How does a protein take hold of a surface where oily side chains lie among charged ones and exposed backbone? It has to cover the nonpolar parts while finding partners for any polar groups it takes away from water. That was the problem posed by our target, an XRE family transcriptional regulator from Alicyclobacillus.

The target sequence, possibly a single domain, was: MMTKTLGQRLKERRLAMQLTVKQAAEMLNMTERGYRYLEADEKRPSIETAVKIEDHFGIPVREMVDDAEHSA

The binder was a nanobody, and it began as: EVQLLESGGGEVQPGGSLRLSCAASGFDFDSALMHWYRQAPGKQREWVSTINSRHPHPYAESVKGRFTISRDNAKNTLYLQMSSLRAEDTAVYYCARLDWDDSTDLVWGQGTLVTVKP

I number residues sequentially along each chain, not by an antibody scheme. Every structure here, and every gain, loss or tie, was computed rather than measured.

The starting design had no reliably predicted position on the target, so the first variant, Arg54Glu + Asp99Glu, replaced a CDR2 and a CDR3 residue with no assignable contacts. The predicted effect was neutral. The binder still could not be placed, and the starting design remained the current lead.

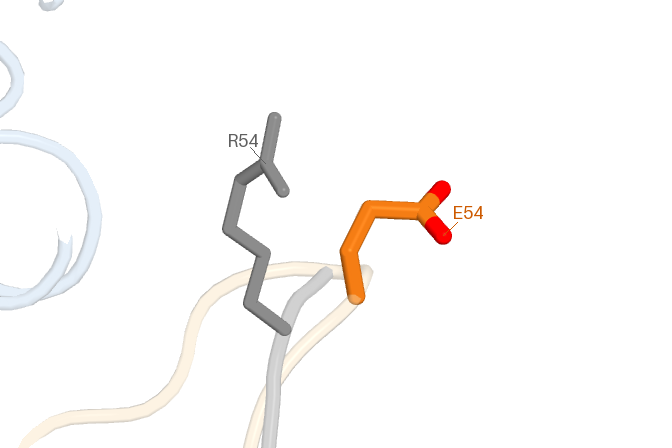
Arg54Glu, with the old binder laid onto the new pose and no target residue near enough to draw; close-ups show old side chains in gray, new ones in orange and target residues in blue. Dashes in these pictures mark polar contacts in a single prediction; the description keeps to bonds found in a majority of the models.

Asp102Leu + Thr104Val exchanged two polar CDR3 residues, also without assignable contacts, for hydrophobic ones. The modelled interface improved, and both edits were carried forward. The binder now had a defined position, yet neither new side chain touched the target consistently, so their contacts did not explain the gain.

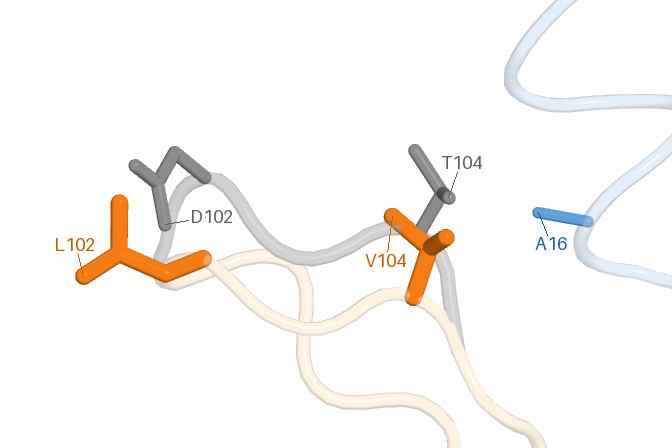
Asp102Leu + Thr104Val, with target Ala16.

Next came Pro58Lys + Leu106Ile. In CDR2, Pro58 had rested against target Met27 and His56, while Leu106 in CDR3 had covered target Met17 and Gln18. This variant underperformed in silico and could no longer be placed reliably. Either a long, charged lysine or isoleucine's different branching might have spoiled the fit.

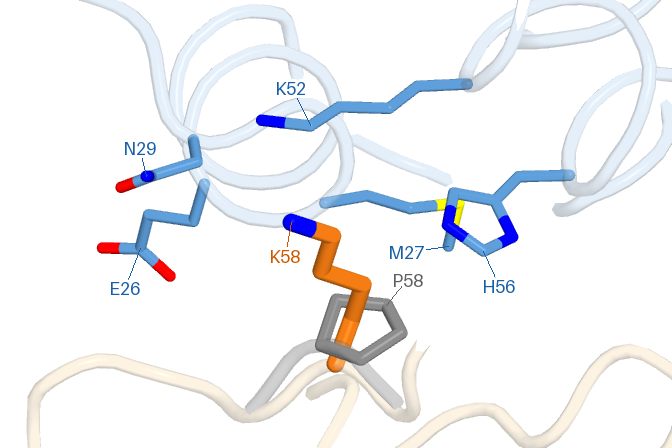
Pro58Lys laid onto the earlier design's pose, with target Glu26, Met27, Asn29, Lys52 and His56.

Pro58Ala + Leu98Gln changed that same proline, along with a CDR3 leucine lying against target Ala16 and Met17. The modelled interaction got stronger, making this the current lead. Ala58 kept the contact with target Met27, while Gln98 only grazed the leucine's former partners. The backbone of binder Glu61 gained a hydrogen bond to target Glu26, and binder Arg54 lost a salt bridge to target Glu54. Removing the rigid proline may have let the nearby backbone settle, although either edit could have been responsible.

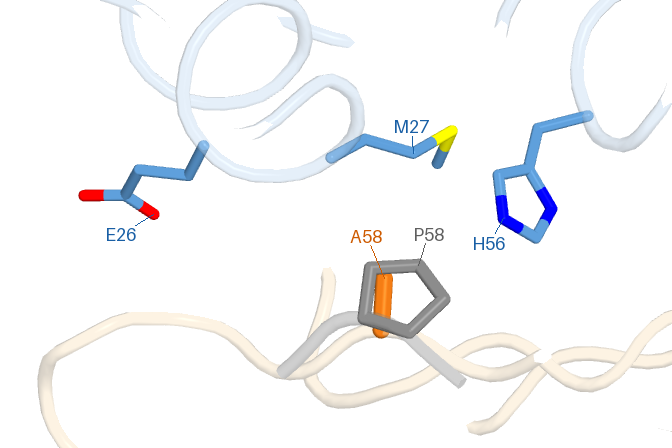
Pro58Ala, with target Glu26, Met27 and His56.

In Arg54Lys + Leu106Phe, the outgoing arginine had formed a salt bridge with target Asp55, and the leucine had leaned on target Met17. The modelled interface deteriorated sharply. Lys54 found no steady partner, and although Phe106 still met Met17, the binder shifted. Its Glu61 hydrogen bond disappeared, and its Trp100 left target Met17 and Phe57. Lysine's shorter reach or phenylalanine's bulk plausibly caused the displacement.

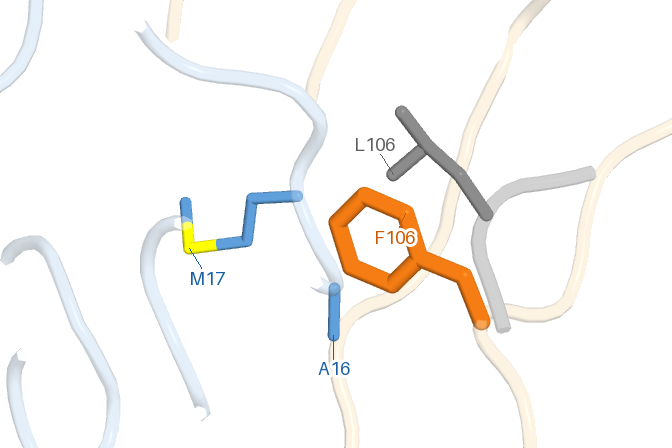
Leu106Phe, with target Ala16 and Met17.

Pro56Arg was a single CDR2 edit, at a proline that had only brushed target Asp55 and His56. The predicted effect was positive, and the arginine joined the current lead. It lay against target Asp55 and formed a salt bridge with it, suggesting that a long, positive side chain suited this acidic spot. Elsewhere, some contacts were traded: target His56, for instance, now met binder Ala58 instead of binder Leu33.

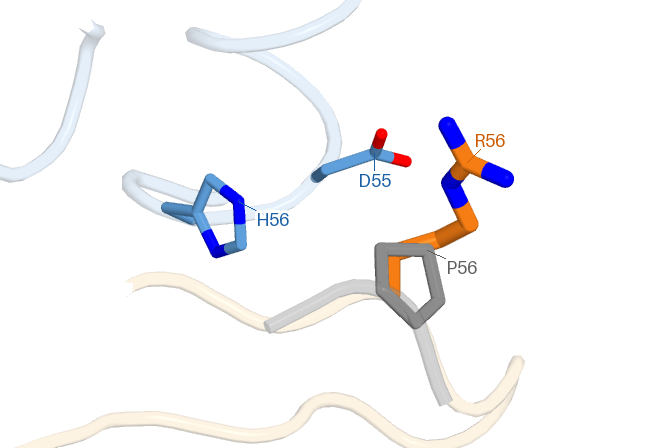
Pro56Arg, with target Asp55 and His56.

Arg56Glu + Ala58Val reversed the charge facing target Asp55 and enlarged the alanine beside target Met27 and His56. The modelled interaction became much weaker. Val58 kept both neighbours, but Glu56 put one carboxylate near another, and binder Trp47 and Glu61 lost their packing against target Glu26. Repulsion was the likely culprit, though valine may have contributed.

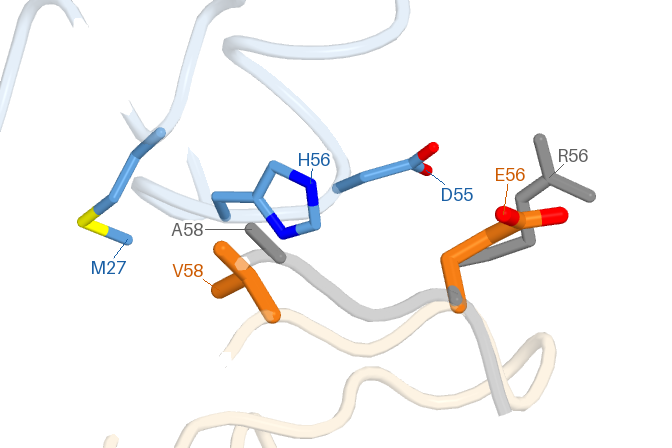
Arg56Glu + Ala58Val, with target Met27, Asp55 and His56.

Asn52Thr + Tyr59Ile also lay in CDR2. Asn52 had hydrogen-bonded to both the backbone and side chain of target Asp55, whereas Tyr59 had scarcely reached target Glu26. In silico, the pair underperformed by a wide margin. Thr52 touched Asp55 without either bond, and Ile59 had no lasting contact. Threonine's shorter, hydroxyl-bearing side chain probably could not reproduce the amide's geometry.

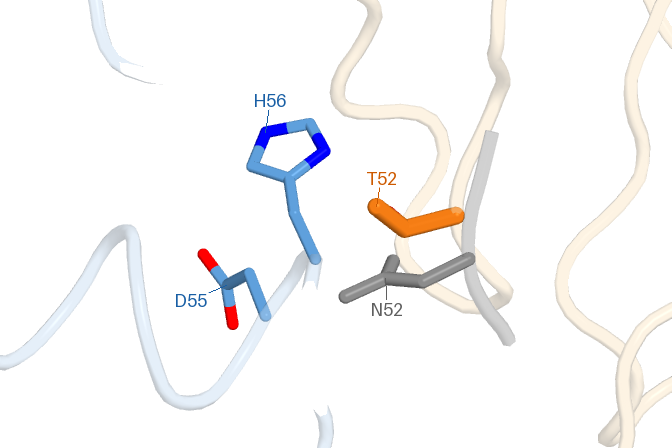
Asn52Thr, with target Asp55 and His56.

Leu33Ser + Ala58Gly shortened a CDR1 leucine that had skimmed target Asp55 and His56, and removed the methyl group against target Met27 and His56. The predicted effect was strongly negative. Ser33 just reached Asp55, Gly58 in the binder held nothing steadily, and binder Asn52 and Glu61 each lost a hydrogen bond. Lost packing and a floppier backbone could both have loosened this region.

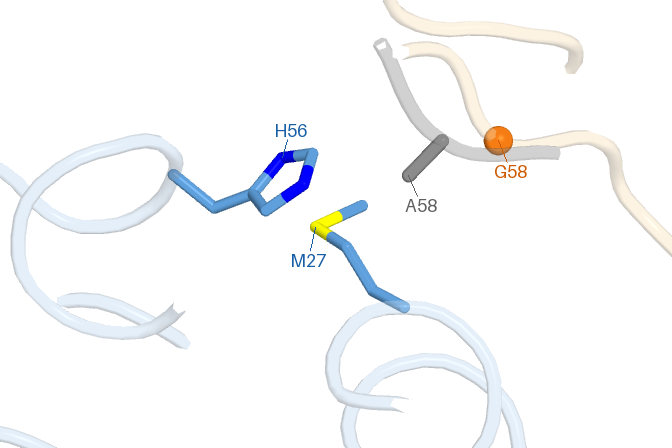
Ala58Gly, with target Met27 and His56.

His57Thr + Asp99Gln replaced a CDR2 histidine in faint contact with target His56 and a CDR3 aspartate with no regular partner. This variant outperformed the current lead in silico and took its place. The new residues were no more engaged than the old, but binder Leu33 now pressed on target His56, while binder Trp100 hydrogen-bonded to that histidine's backbone and reached target Gly58. The benefit was presumably indirect, and it came even though binder Arg56 lost its salt bridge.

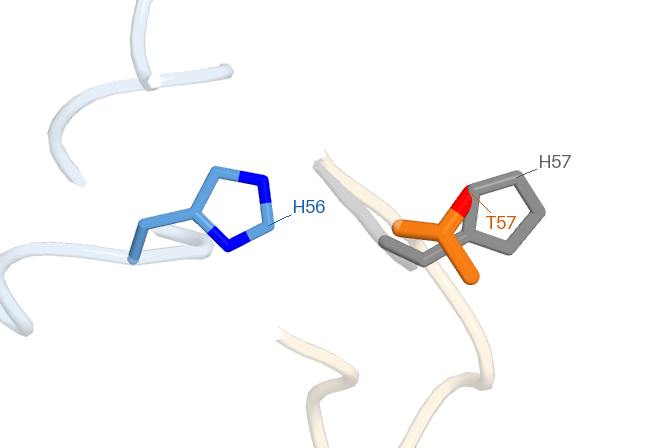
His57Thr, with target His56.

With Leu33Ile + Asp101Glu, the edits fell on the leucine against target His56 and a CDR3 aspartate without steady contacts. The modelled interaction was about as strong as before, so neither was kept. Ile33 only grazed target Asp55 and His56, Glu101 stayed unengaged, and binder Trp100 lost its bond to the His56 backbone. Apparently those particular contacts had some slack.

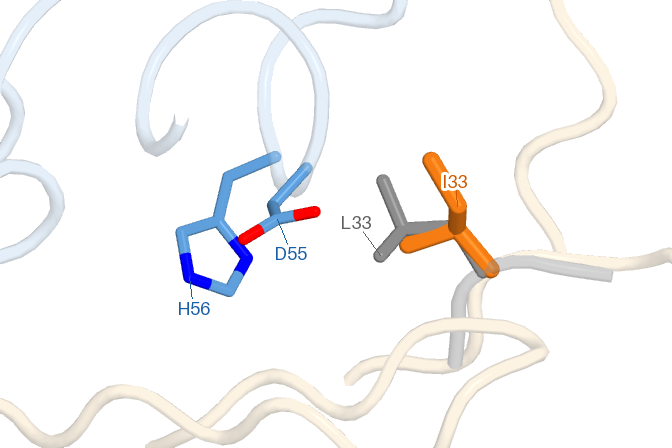
Leu33Ile, with target Asp55 and His56.

Trp100Pro + Leu106Pro put two prolines into CDR3. The tryptophan had spread across target Arg13, Ala16, Met17, Phe57 and Gly58, hydrogen-bonding to the backbone of target His56 and Phe57, while the leucine had sat on Met17. The modelled interface deteriorated severely. Pro100 made just a backbone hydrogen bond to target Arg13, and Pro106 hardly reached target Ala16. Proline's small ring probably could not replace a broad indole, and either edit might have distorted the loop.

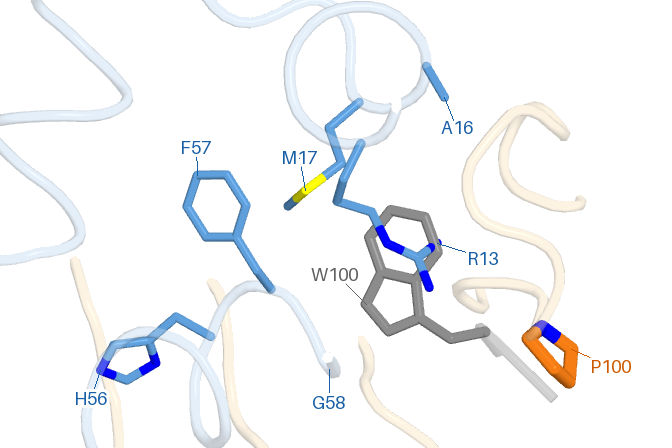
Trp100Pro, with target Arg13, Ala16, Met17, His56, Phe57 and Gly58.

Asn52Asp + Val104Ile altered the amide bonded to target Asp55 and a valine in light contact with target Ala16. The result was a far weaker modelled interaction. Ile104 gained packing against target Glu12 and Ala16, and Asp52 against target His56, but the hydrogen bonds to Asp55 gave way to neighbouring negative charges. Aspartate has nearly asparagine's shape without its donor group, so I read this as a probable mismatch of chemistry.

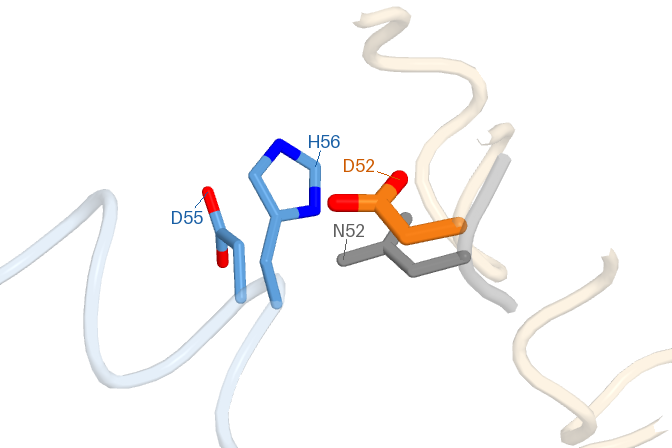
Asn52Asp, with target Asp55 and His56.

Leu106Pro was then tried alone, replacing the leucine on target Met17. It underperformed badly in silico. Pro106 merely skimmed target Ala16, binder Trp100 came away from target Arg13 and Ala16, and binder Gln98 and Gln99 engaged Arg13 instead. This one edit seemed to rearrange CDR3, which meant that the double-proline result could not be pinned on losing tryptophan.

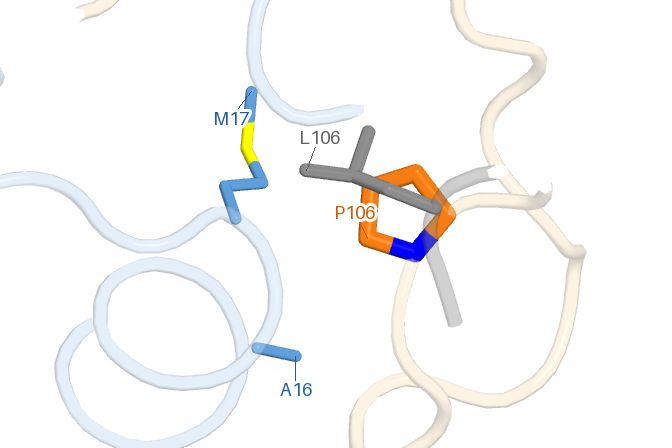
Leu106Pro, with target Ala16 and Met17.

Ala58Arg + Gln98Met replaced the alanine against target Met27 and His56 and a glutamine at the fringe of target Met17. A large negative effect was predicted. Met98 remained peripheral. Arg58 hydrogen-bonded to both of the alanine's partners, but brought its positive charge near target Lys52, while binder Asn52 and Glu61 each lost a hydrogen bond. Crowding and repulsion may have outweighed the new bonds.

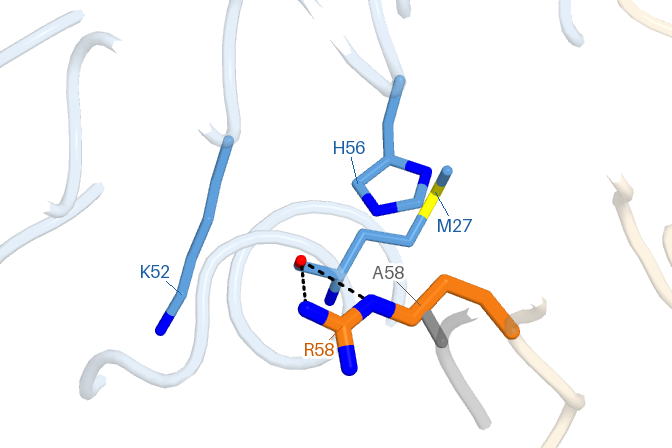
Ala58Arg, with target Met27, Lys52 and His56.

Asn52His + Trp100Val changed both the asparagine bonded to target Asp55 and the tryptophan spanning target Met17, Phe57 and their neighbours. The modelled interaction weakened drastically, leaving no trustworthy placement. There were no new contacts to interpret, but disturbing CDR2 and CDR3 together plausibly removed too much support.

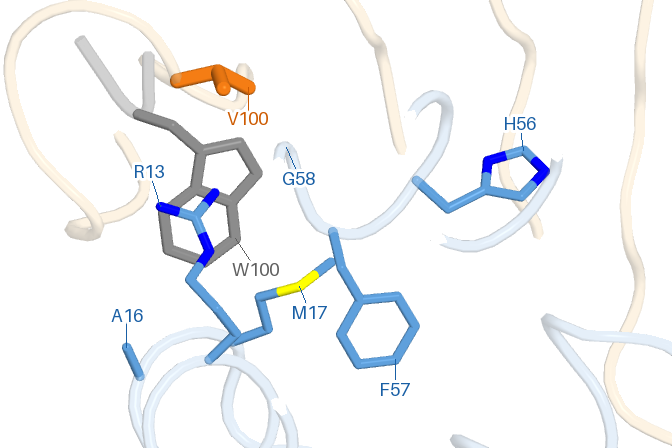
Trp100Val, with target Arg13, Ala16, Met17, His56, Phe57 and Gly58.

Trp100Ser + Val104Pro exchanged that same tryptophan and the valine grazing target Ala16. The modelled interface deteriorated greatly. Ser100 made only glancing contact with target Arg13, against which binder Pro104 and Gln98 now rested. Serine likely left the indole's patch uncovered, though the proline may also have bent the loop.

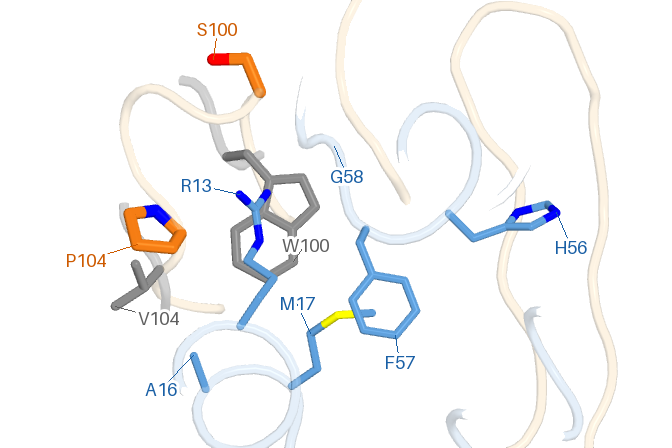
Trp100Ser + Val104Pro, with target Arg13, Ala16, Met17, His56, Phe57 and Gly58.

The best design overall therefore carried Pro56Arg + His57Thr + Pro58Ala + Leu98Gln + Asp99Gln + Asp102Leu + Thr104Val. It far outperformed the start in silico, and its interface was predicted with confidence.

Its sequence was: EVQLLESGGGEVQPGGSLRLSCAASGFDFDSALMHWYRQAPGKQREWVSTINSRHRTAYAESVKGRFTISRDNAKNTLYLQMSSLRAEDTAVYYCARQQWDLSVDLVWGQGTLVTVKP

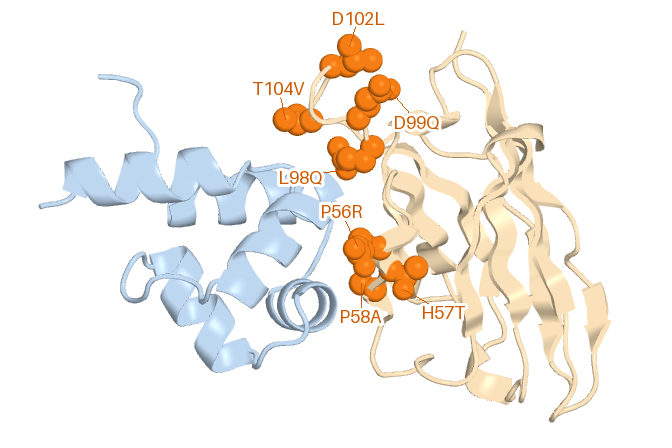
The whole final complex, with the target in pale blue, the binder in pale orange and side chains that differ from the start as orange spheres.

So what did this target want from a binder? In CDR3, the predictions favored tryptophan at 100, covering the patch around target Met17 and Phe57 while bonding to nearby backbone, and leucine at 106, also against Met17. In CDR2, they favored meeting target Asp55 with a neutral amide at 52 and arginine at 56, whose salt bridge appeared dispensable. At binder position 58, they favored a small alanine against target Met27 and His56. Only the preferences at 56 and 106 had support from single edits. Binder Leu33 added packing against target His56, and the unedited framework completed the surface: Tyr37 bonded to the backbone of target Met17, Trp47 covered target Leu19, Gln23, Glu26 and Met27, Glu61 held target Glu26, and Trp108 met target Gln18.

The predictions argued against acidic residues facing target Asp55, against glycine or bulky side chains at binder position 58, against shrinking Trp100, and against proline at 106. They favored edits that let both loops and the framework stay seated together over those that bought a local contact at the expense of the rest.